# Shaping an antibody against an ANTAR domain-containing protein

The surface this antibody covers is built from helices and their connecting loops, with hydrophobic side chains lying beside exposed backbone groups. It belongs to an ANTAR domain-containing protein from Streptomyces, and the binder is an Fv, a pair of variable domains.

Target sequence: MAEVAELRARNTQLGRALASRPVIDQARGMVMALAPCSSERAWDLLVDVSQRCNLKLRYVAAALVATTKGEVLPDQVQRELGRALRRLHTADRR

Starting Fv: VH: EVQLVQSGAEVKKPGASVKVSCKASGYNFTNYPTHWVRQAPGQGLEWIGYIFPYLDLTTYRRKFQGRVTMTADTSTSTVYMELSSLRSEDTAVYYCARFEILSLHFSYWGQGTLVTVSS VL: DVQVTQSPSSLSASVGDRVTITCRSSQSVSKSFGGNSLSWYLHKPGKAPQLLIYEISTRASGVPDRFSGSGSGTDFTLTISSLQPEDFATYYCQQIDSGIVTFGQGTKVEIK

The predicted pose of the binder on its target:
Amino acid sequence: MAEVAELRARNTQLGRALASRPVIDQARGMVMALAPCSSERAWDLLVDVSQRCNLKLRYVAAALVATTKGEVLPDQVQRELGRALRRLHTADRR
Amino acid sequence: EVQLVQSGAEVKKPGASVKVSCKASGYNFTNYPTHWVRQAPGQGLEWIGYIFPYLDLTTYRRKFQGRVTMTADTSTSTVYMELSSLRSEDTAVYYCARFEILSLHFSYWGQGTLVTVSS
Amino acid sequence: DVQVTQSPSSLSASVGDRVTITCRSSQSVSKSFGGNSLSWYLHKPGKAPQLLIYEISTRASGVPDRFSGSGSGTDFTLTISSLQPEDFATYYCQQIDSGIVTFGQGTKVEIK
């Protein structure tokens, strides 16, 4: 009984530590997988989407990451993200 | 269960076009980039490009720019790849594959479609 | 454009042998989030390619323990610790960098 409770507590603590991983870094990686850009330009793209949607950067990043689990982006985030990625592709083709 | 089922083999003459379909089931295909990869006889795998319908994105390898078009039909959960101005060098097995954006790999592949270009 | 070169182009080995295939990329690969990664695939005639390793060293679900991936920077290795008859195939490394996918030319492994 005490050993099981201790193991469960350790599991919970480990889960919290893993969940602290920055979601913004994951979103930057997703942007870079979809467009020829540096990590700095992926950051700038996410900030621009955040500003145009008047949403916090963490929320935009979390929404983007959640699509990998089948969740849906808010409509305005979907439109602005698509537009920003398409502009990045067009600019880089030069 | 995730599945990608492609259209059947095609025989084409040089200068023609071919349109290969890739029907997705078991997932919402618009949420994933779908990539196309081909293998010519005696050759390795060659990446062509991708379509990501959710964000209205397409990207093609420069070699295929101007000859390839990828489209999607949400009502049938189907992705299409059309290759025009066919040459004998375009004879290959064409694969569609689902891309995992976060882990950067191809998780599921279609069975392949043989396209033969001969006079 | 990223260039990916595999070595050797082909090899013959006996069941039970340790097999090593190398992949060299013209662009550095990072394990961190950067839109850049390296994967390994197995391909048999008449079948679709099959994922073995992604993110350099992570074994895909259902892939036997005898397959392992390693490497960093521009140099990467797929190792088969004890070759089995079903491992007779062509192996490809694949890099993605900023949305562009590049495959190595392939390594054909034949069982003696």
């Amino acid at each position: 009984m005490a050993e099981v409770a201790e193991l469960r507590a350790r599991n919970t603590q480990l889960g919290r530590a893993l969940a602290s991983r920055p979601v913004i870094d994951q979103a930057r990686g997703m942007v870079m997988a979809l467009a020829p850009c540096s990590s700095e330009r992926a950051w700038d793209l996410l900030v621009d989407v955040s500003q145009r949607c008047n949403l916090k950067l963490r929320y935009v990043a979390a929404a983007l990451v959640a699509t990998t689990k089948g969740e849906v982006l808010p409509d305005q985030v979907q439109r602005e993200l698509g537009r920003a990625l398409r502009r990045l592709h067009t600019a880089d083709r030069r | 269960e995730v599945q990608l089922v492609q259209s059947g083999a095609e025989v084409k003459k040089p200068g023609a076009s071919v349109k290969v379909s890739c029907k997705a089931s078991g997932y919402n295909f618009t949420n994933y980039p779908t990539h196309w990869v081909r293998q010519a006889p005696g050759q390795g795998l060659e990446w062509i490009g991708y379509i990501f319908p959710y964000l209205d994105l397409t990207t093609y390898r420069r070699k295929f720019q101007g000859r390839v078009t990828m489209t999607a039909d949400t009502s049938t959960s189907t992705v299409y790849m059309e290759l025009s101005s066919l040459r004998s060098e375009d004879t290959a097995v064409y694969y569609c594959a689902r891309f995992e954006i976060l882990s950067l790999h191809f998780s599921y592949w279609g069975q392949g479609t043989l396209v033969t270009v001969s006079s | 454009d990223v260039q990916v070169t595999q070595s050797p182009s082909s090899l013959s080995a006996s069941v039970g042998d340790r097999v090593t295939i190398t992949c060299r990329s013209s662009q550095s690969v990072s394990k961190s989030f950067g839109g850049n990664s390296l994967s390994w695939y197995l391909h048999k005639p008449g079948k679709a390619p099959q994922l073995l390793i992604y993110e350099i060293s992570t074994r895909a679900s259902g892939v036997p323990d005898r397959f392992s991936g390693s490497g960093s920077g521009t140099d990467f290795t797929l190792t088969i610790s004890s070759l089995q008859p079903e491992d007779f195939a062509t192996y490809y490394c694949q890099q993605i960098d900023s949305g562009i996918v590049t495959f190595g030319q392939g390594t054909k492994v034949e069982i003696k």

Numbering runs sequentially along each chain, not by an antibody scheme. Binder residues carry a heavy-chain or light-chain label, and all others are the target's.

Initially, CDR-H2 covers target Leu34 and a patch running from Leu73 to His89. CDR-H3 rests against Met30, CDR-L1 meets Asp25, and CDR-L3 lies by Met32, Pro36 and Cys37. Each design makes one or more swaps in the template, meaning the best design so far. Every structure here, like every gain, loss or unchanged result, is a computational estimate rather than a measurement.

## 1. Light-chain G99K

Light-chain G99K leaves predicted binding about the same. This CDR-L3 glycine makes a backbone-to-backbone hydrogen bond with target Met32, whereas lysine leans against Pro36. One contact may simply offset the other. The starting Fv remains the template.

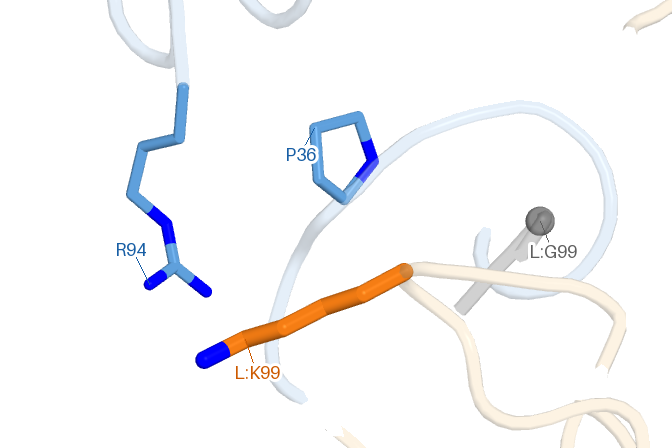
Light-chain G99K near target Pro36 and Arg94, with the old binder laid onto the new pose, the old side chain gray, the new one orange and target residues blue. The close-ups each come from a single predicted structure, whose polar contacts are dashed; the text goes by what most predictions agree on, which may be fewer bonds.

## 2. Heavy-chain P33W

With heavy-chain P33W, predicted binding is much weaker. The CDR-H1 proline only grazes target Leu34, and the tryptophan variant cannot be placed reliably on the target. The large ring may not fit, or the loop may need proline's rigidity.

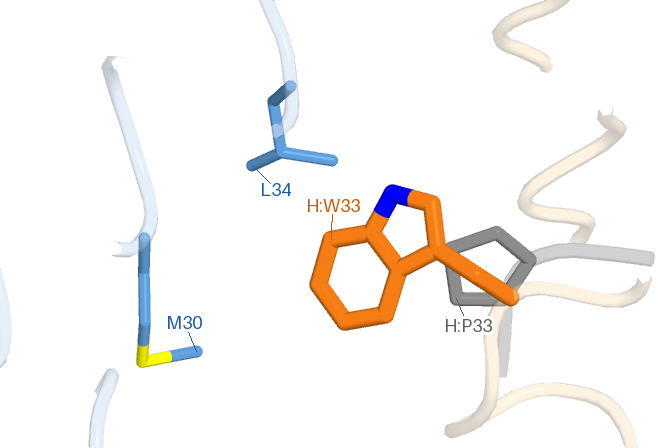
Heavy-chain P33W with target Met30 and Leu34.

## 3. Heavy-chain L55F

Heavy-chain L55F makes predicted binding stronger. Leucine at this CDR-H2 position touches target Leu81 and Gly82. Phenylalanine keeps those contacts and the backbone hydrogen bond to Arg86, while also reaching Leu64, Leu73, Gln78 and Leu85. Filling this leucine-rich patch appears to outweigh a lost salt bridge between heavy-chain Asp56 and target Arg86. This design becomes the template.

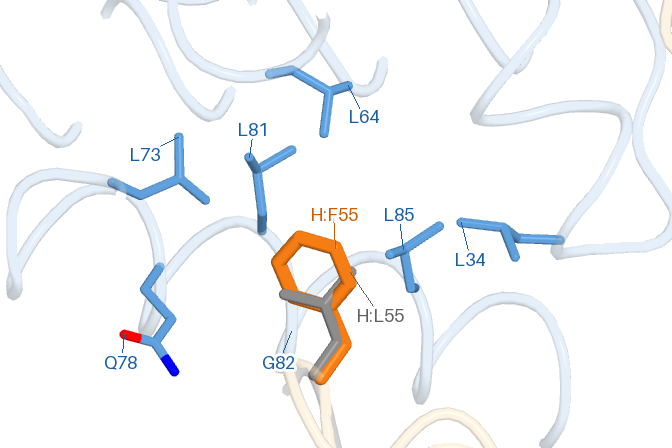
Heavy-chain L55F among target Leu64, Leu73, Gln78, Leu81 and Leu85.

## 4. Light-chain G35I

Predicted binding hardly changes with light-chain G35I. The CDR-L1 glycine skims target Gly29, Met32 and Ala33. Isoleucine settles against Gly29, and heavy-chain Leu57 gains contact with target Leu34. Extra contact is not necessarily a benefit, and the swap is not kept.

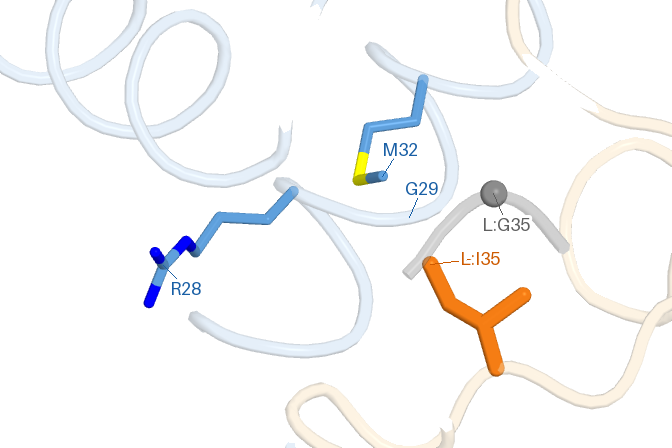
Light-chain G35I near target Arg28, Gly29 and Met32, with the old binder laid onto the new pose.

## 5. Light-chain F33D

After light-chain F33D, predicted binding is essentially unchanged. In the template, this CDR-L1 ring lies against target Gln26, while aspartate meets Met32 instead. Tolerance of so different a side chain suggests that the ring contributes little in this setting. Phenylalanine stays.

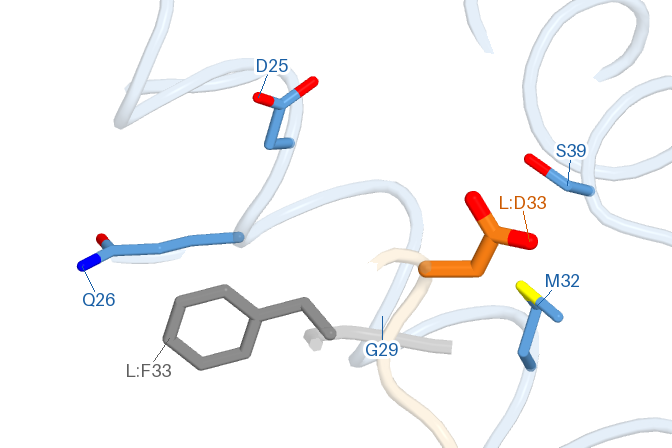
Light-chain F33D with target Asp25, Gln26, Met32 and Ser39.

## 6. Heavy-chain Y50K

Heavy-chain Y50K gives weaker predicted binding. Both residues at this CDR-H2 position touch target Leu34 and hydrogen-bond to its backbone, so the local contacts do not explain the drop. Elsewhere some contacts form and others disappear, including the backbone hydrogen bond from heavy-chain Tyr54 to target Gln78, which is lost. A rigid ring may support the loop better than flexible lysine.

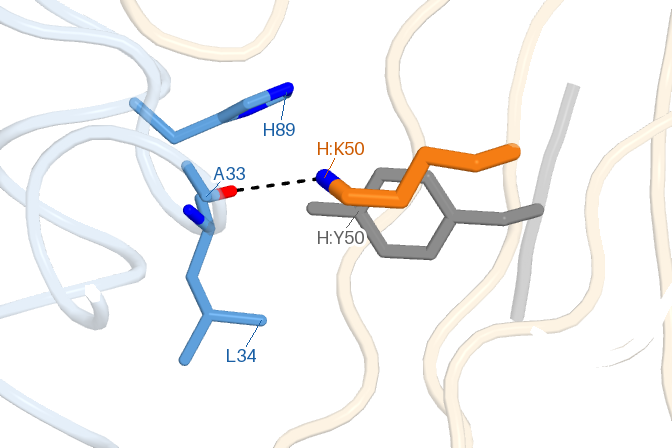
Heavy-chain Y50K beside target Ala33, Leu34 and His89.

## 7. Heavy-chain Y54H, D56A and L102T

Combining heavy-chain Y54H, D56A and L102T makes predicted binding much weaker. Histidine still touches target Leu73 and Gln78 but lacks tyrosine's hydrogen bond to the Leu73 backbone. Alanine, like the aspartate it replaces, scarcely reaches Arg86. In CDR-H3, threonine retains Thr68 but gives up leucine's contacts with Gln26 and Met30. The missing hydrogen bond is a plausible cause, though no swap is isolated.

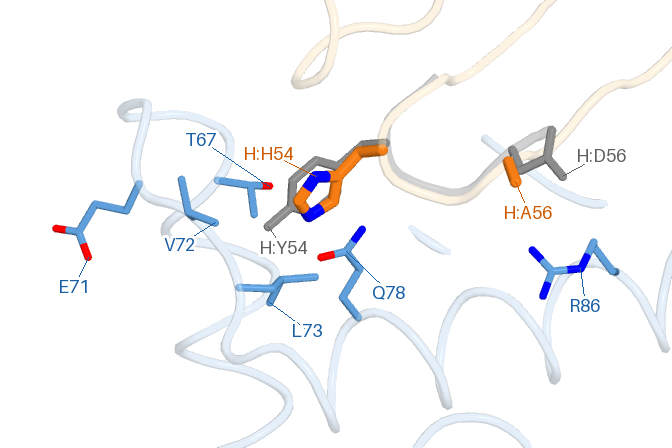
Heavy-chain Y54H and D56A with target Leu73, Gln78 and Arg86.

## 8. Light-chain G99M

Predicted binding is stronger with light-chain G99M. In the current template, glycine only brushes target Met32 and Ala33. Methionine makes a backbone-to-backbone hydrogen bond with Met32 and lies across Ala33, Leu34, Ala35, Pro36 and His89. Its flexible, uncharged side chain probably suits this largely nonpolar stretch better than the lysine of design 1. The swap joins the template.

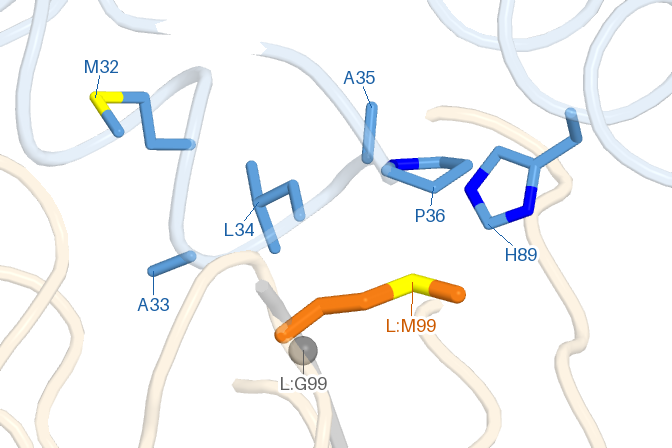
Light-chain G99M with target Met32 through Pro36 and His89.

## 9. Light-chain I96L

Light-chain I96L has no clear effect on predicted binding. Isoleucine at this CDR-L3 position makes no lasting target contact. Leucine reaches Ala33, but heavy-chain Phe55 loses touch with target Leu34, perhaps an even trade. The template is unchanged.

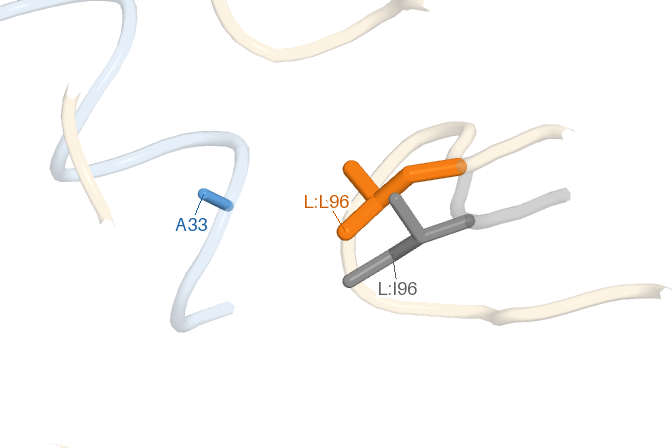
Light-chain I96L beside target Ala33.

## 10. Heavy-chain Y54F and T59K, light-chain S98Y

With heavy-chain Y54F and T59K plus light-chain S98Y, predicted binding is far weaker. Each swap removes a hydroxyl group, and each position loses a hydrogen bond: to the target's Leu73 backbone, His89 and Cys37 backbone, respectively. The new rings still touch the target, while lysine only skims Arg94.

Heavy-chain Tyr50 and light-chain Met99 also lose their hydrogen bonds, and new ones from CDR-H1 apparently cannot compensate. The cost cannot be assigned to any one swap.

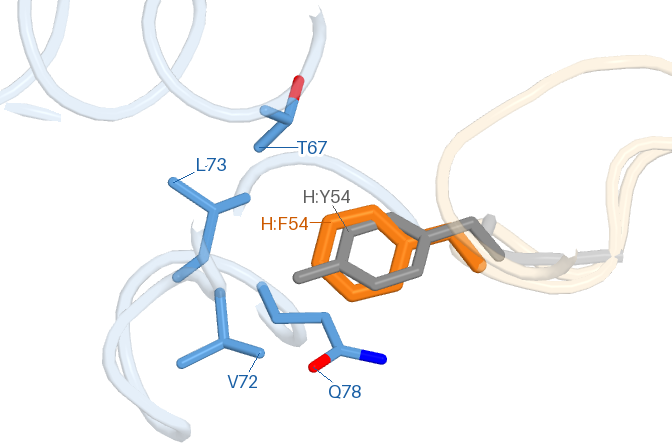
Heavy-chain Y54F with target Thr67, Val72, Leu73 and Gln78.

## 11. Heavy-chain P33R

Heavy-chain P33R leaves predicted binding much weaker. Where proline scarcely meets target Leu34, arginine hydrogen-bonds to the backbone of Leu34 and Ala35. However, the pose shifts: heavy-chain Tyr50 lets go of Leu34, and heavy-chain Phe55 leaves Leu64. Together with design 2, this suggests that a large replacement for proline disturbs the surrounding interface.

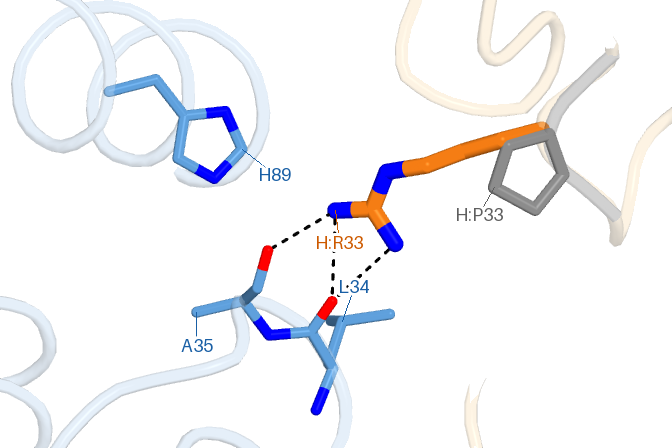
Heavy-chain P33R near target Leu34, Ala35 and His89, with the old binder laid onto the new pose.

## 12. Heavy-chain N31R and L102K, light-chain I96L

Together, heavy-chain N31R and L102K and light-chain I96L give stronger predicted binding. In CDR-H1, asparagine merely grazes target Gly70, whereas the longer arginine hydrogen-bonds to the Glu71 backbone. Lysine keeps the contact with Thr68 but drops Gln26 and Met30, and light-chain Leu96 meets Ala33.

The light-chain swap was neutral alone, so the gain probably involves the heavy-chain swaps or the combination. All three enter the template.

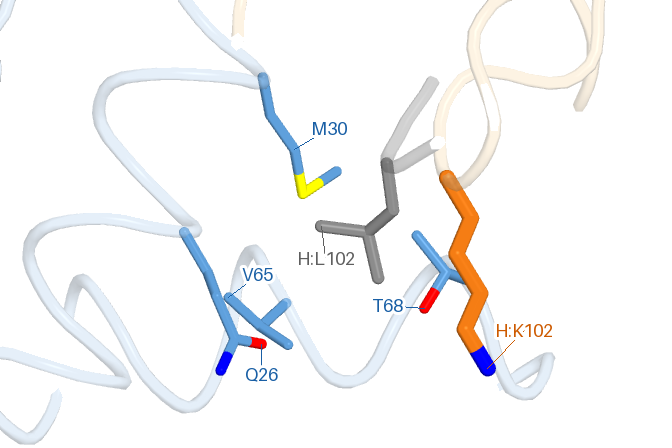
Heavy-chain L102K with target Gln26, Met30, Val65 and Thr68.

## 13. Heavy-chain F55S

Predicted binding becomes far weaker with heavy-chain F55S. Phenylalanine nestles among target Leu34, Leu73, Leu81 and Leu85, but with serine no dependable model of the complex emerges. A small polar side chain presumably leaves this hydrophobic patch unfilled.

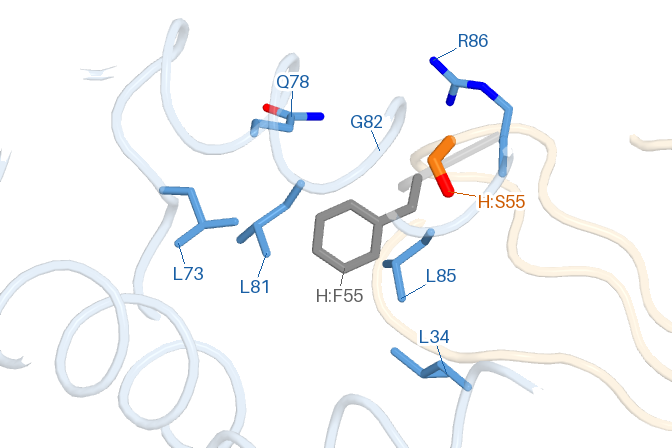
Heavy-chain F55S laid onto the earlier design's pose, among target Leu34, Leu73, Leu81 and Leu85.

## 14. Light-chain G35L

With light-chain G35L, predicted binding stays level. Leucine turns glycine's glancing approach into a contact with target Gly29, and light-chain Phe33 picks up target Met32. As with isoleucine, there seems to be room for bulk but no reward. Glycine stays.

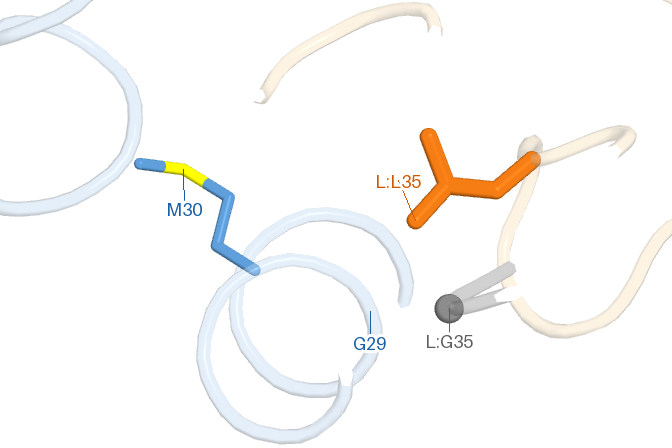
Light-chain G35L near target Gly29 and Met30, with the old binder laid onto the new pose.

## 15. Heavy-chain R31G and F55L, light-chain F33G

Heavy-chain R31G and F55L with light-chain F33G make predicted binding much weaker. The arginine's hydrogen bond to target Glu71 disappears. Leucine keeps the backbone hydrogen bond to Arg86 but touches only Leu81 in the hydrophobic patch. Removing the light-chain ring gives up close contact with Asp25, Arg28 and Ser39. These losses may add up, and the glycines may also loosen their loops.

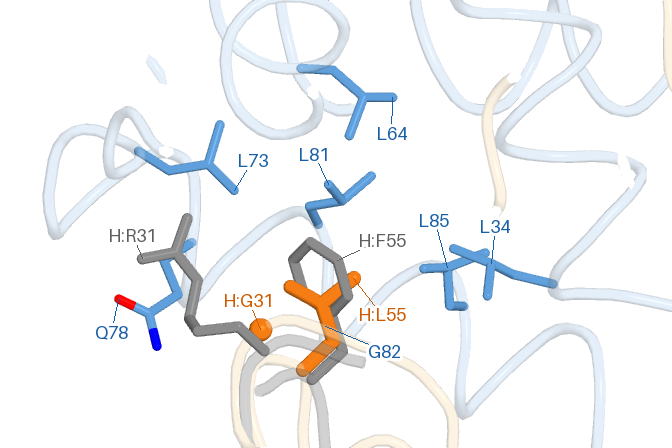
Heavy-chain F55L and R31G with target Leu34, Leu73, Leu81 and Leu85.

## 16. Heavy-chain R31G and F55I, light-chain G35A

For heavy-chain R31G and F55I with light-chain G35A, predicted binding is far weaker. The swaps remove the arginine that bonds to target Glu71 and the ring in the leucine-rich patch, and add a methyl group near Gly29. The resulting pose is too uncertain to read. Isoleucine, branched close to the backbone, may fit the patch poorly, but its effect is not isolated.

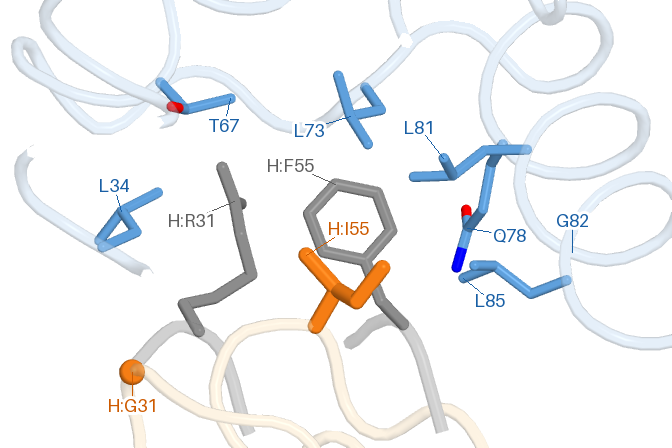
Heavy-chain F55I and R31G with target Leu34, Thr67, Leu73 and Leu81.

## 17. Heavy-chain F55L

Heavy-chain F55L alone leaves predicted binding about the same. Contact with the patch shrinks to target Leu81, but heavy-chain Asp56 now touches target Arg86 and makes a backbone hydrogen bond to it, which may compensate. This swap alone therefore does not account for design 15, and phenylalanine's advantage in design 3 seems to depend on the surrounding sequence. The template stands.

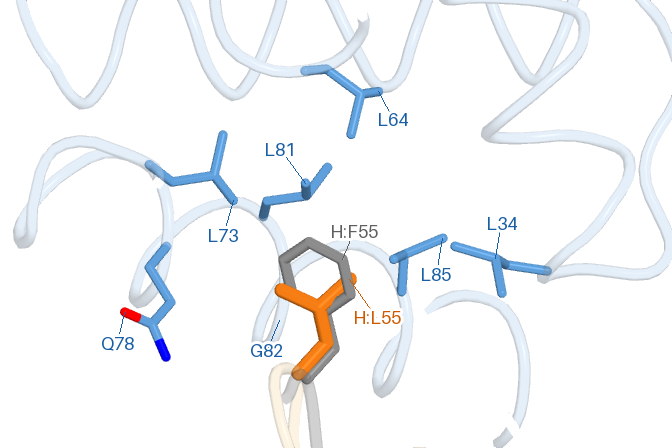
Heavy-chain F55L among target Leu34, Leu64, Leu73, Leu81 and Leu85.

## What this target wants from a binder

Design 12 is the best overall, with much stronger predicted binding than the start and a confidently modelled interface. It carries heavy-chain N31R, L55F and L102K, with light-chain I96L and G99M.

Final Fv: VH: EVQLVQSGAEVKKPGASVKVSCKASGYNFTRYPTHWVRQAPGQGLEWIGYIFPYFDLTTYRRKFQGRVTMTADTSTSTVYMELSSLRSEDTAVYYCARFEIKSLHFSYWGQGTLVTVSS VL: DVQVTQSPSSLSASVGDRVTITCRSSQSVSKSFGGNSLSWYLHKPGKAPQLLIYEISTRASGVPDRFSGSGSGTDFTLTISSLQPEDFATYYCQQLDSMIVTFGQGTKVEIK

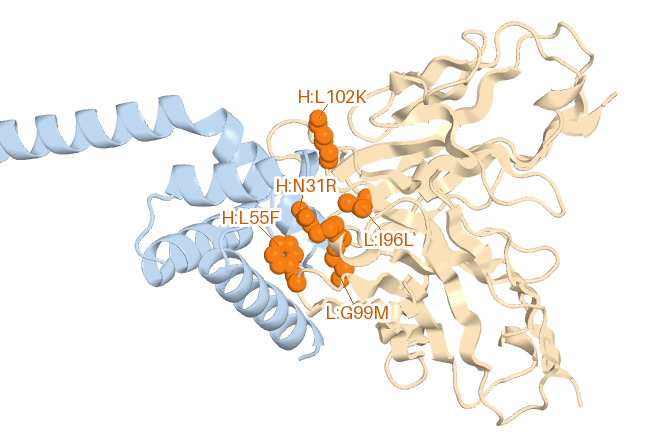
The whole final complex, with the target pale blue, the binder pale orange and side chains that differ from the start as orange spheres.

The predictions favor two hydrophobic anchors. Heavy-chain position 55 needs a sizeable nonpolar side chain for the patch around target Leu81: phenylalanine serves, as does leucine in the final background. At light-chain position 99, methionine suits the stretch from target Ala33 to Pro36.

Around these anchors, the models favor hydrogen bonds to the target's backbone, from heavy-chain Tyr50 to Leu34, heavy-chain Tyr54 to Leu73, heavy-chain Arg31 to Glu71 and light-chain Ser98 to Cys37. Support for the last three comes only from combined swaps.

The predictions argue against serine at heavy-chain position 55, lysine in place of heavy-chain Tyr50, bulky replacements for heavy-chain Pro33, and removing several hydrogen-bonding groups at once. Light-chain positions 33, 35 and 96 tolerate the single swaps tried, without a predicted gain.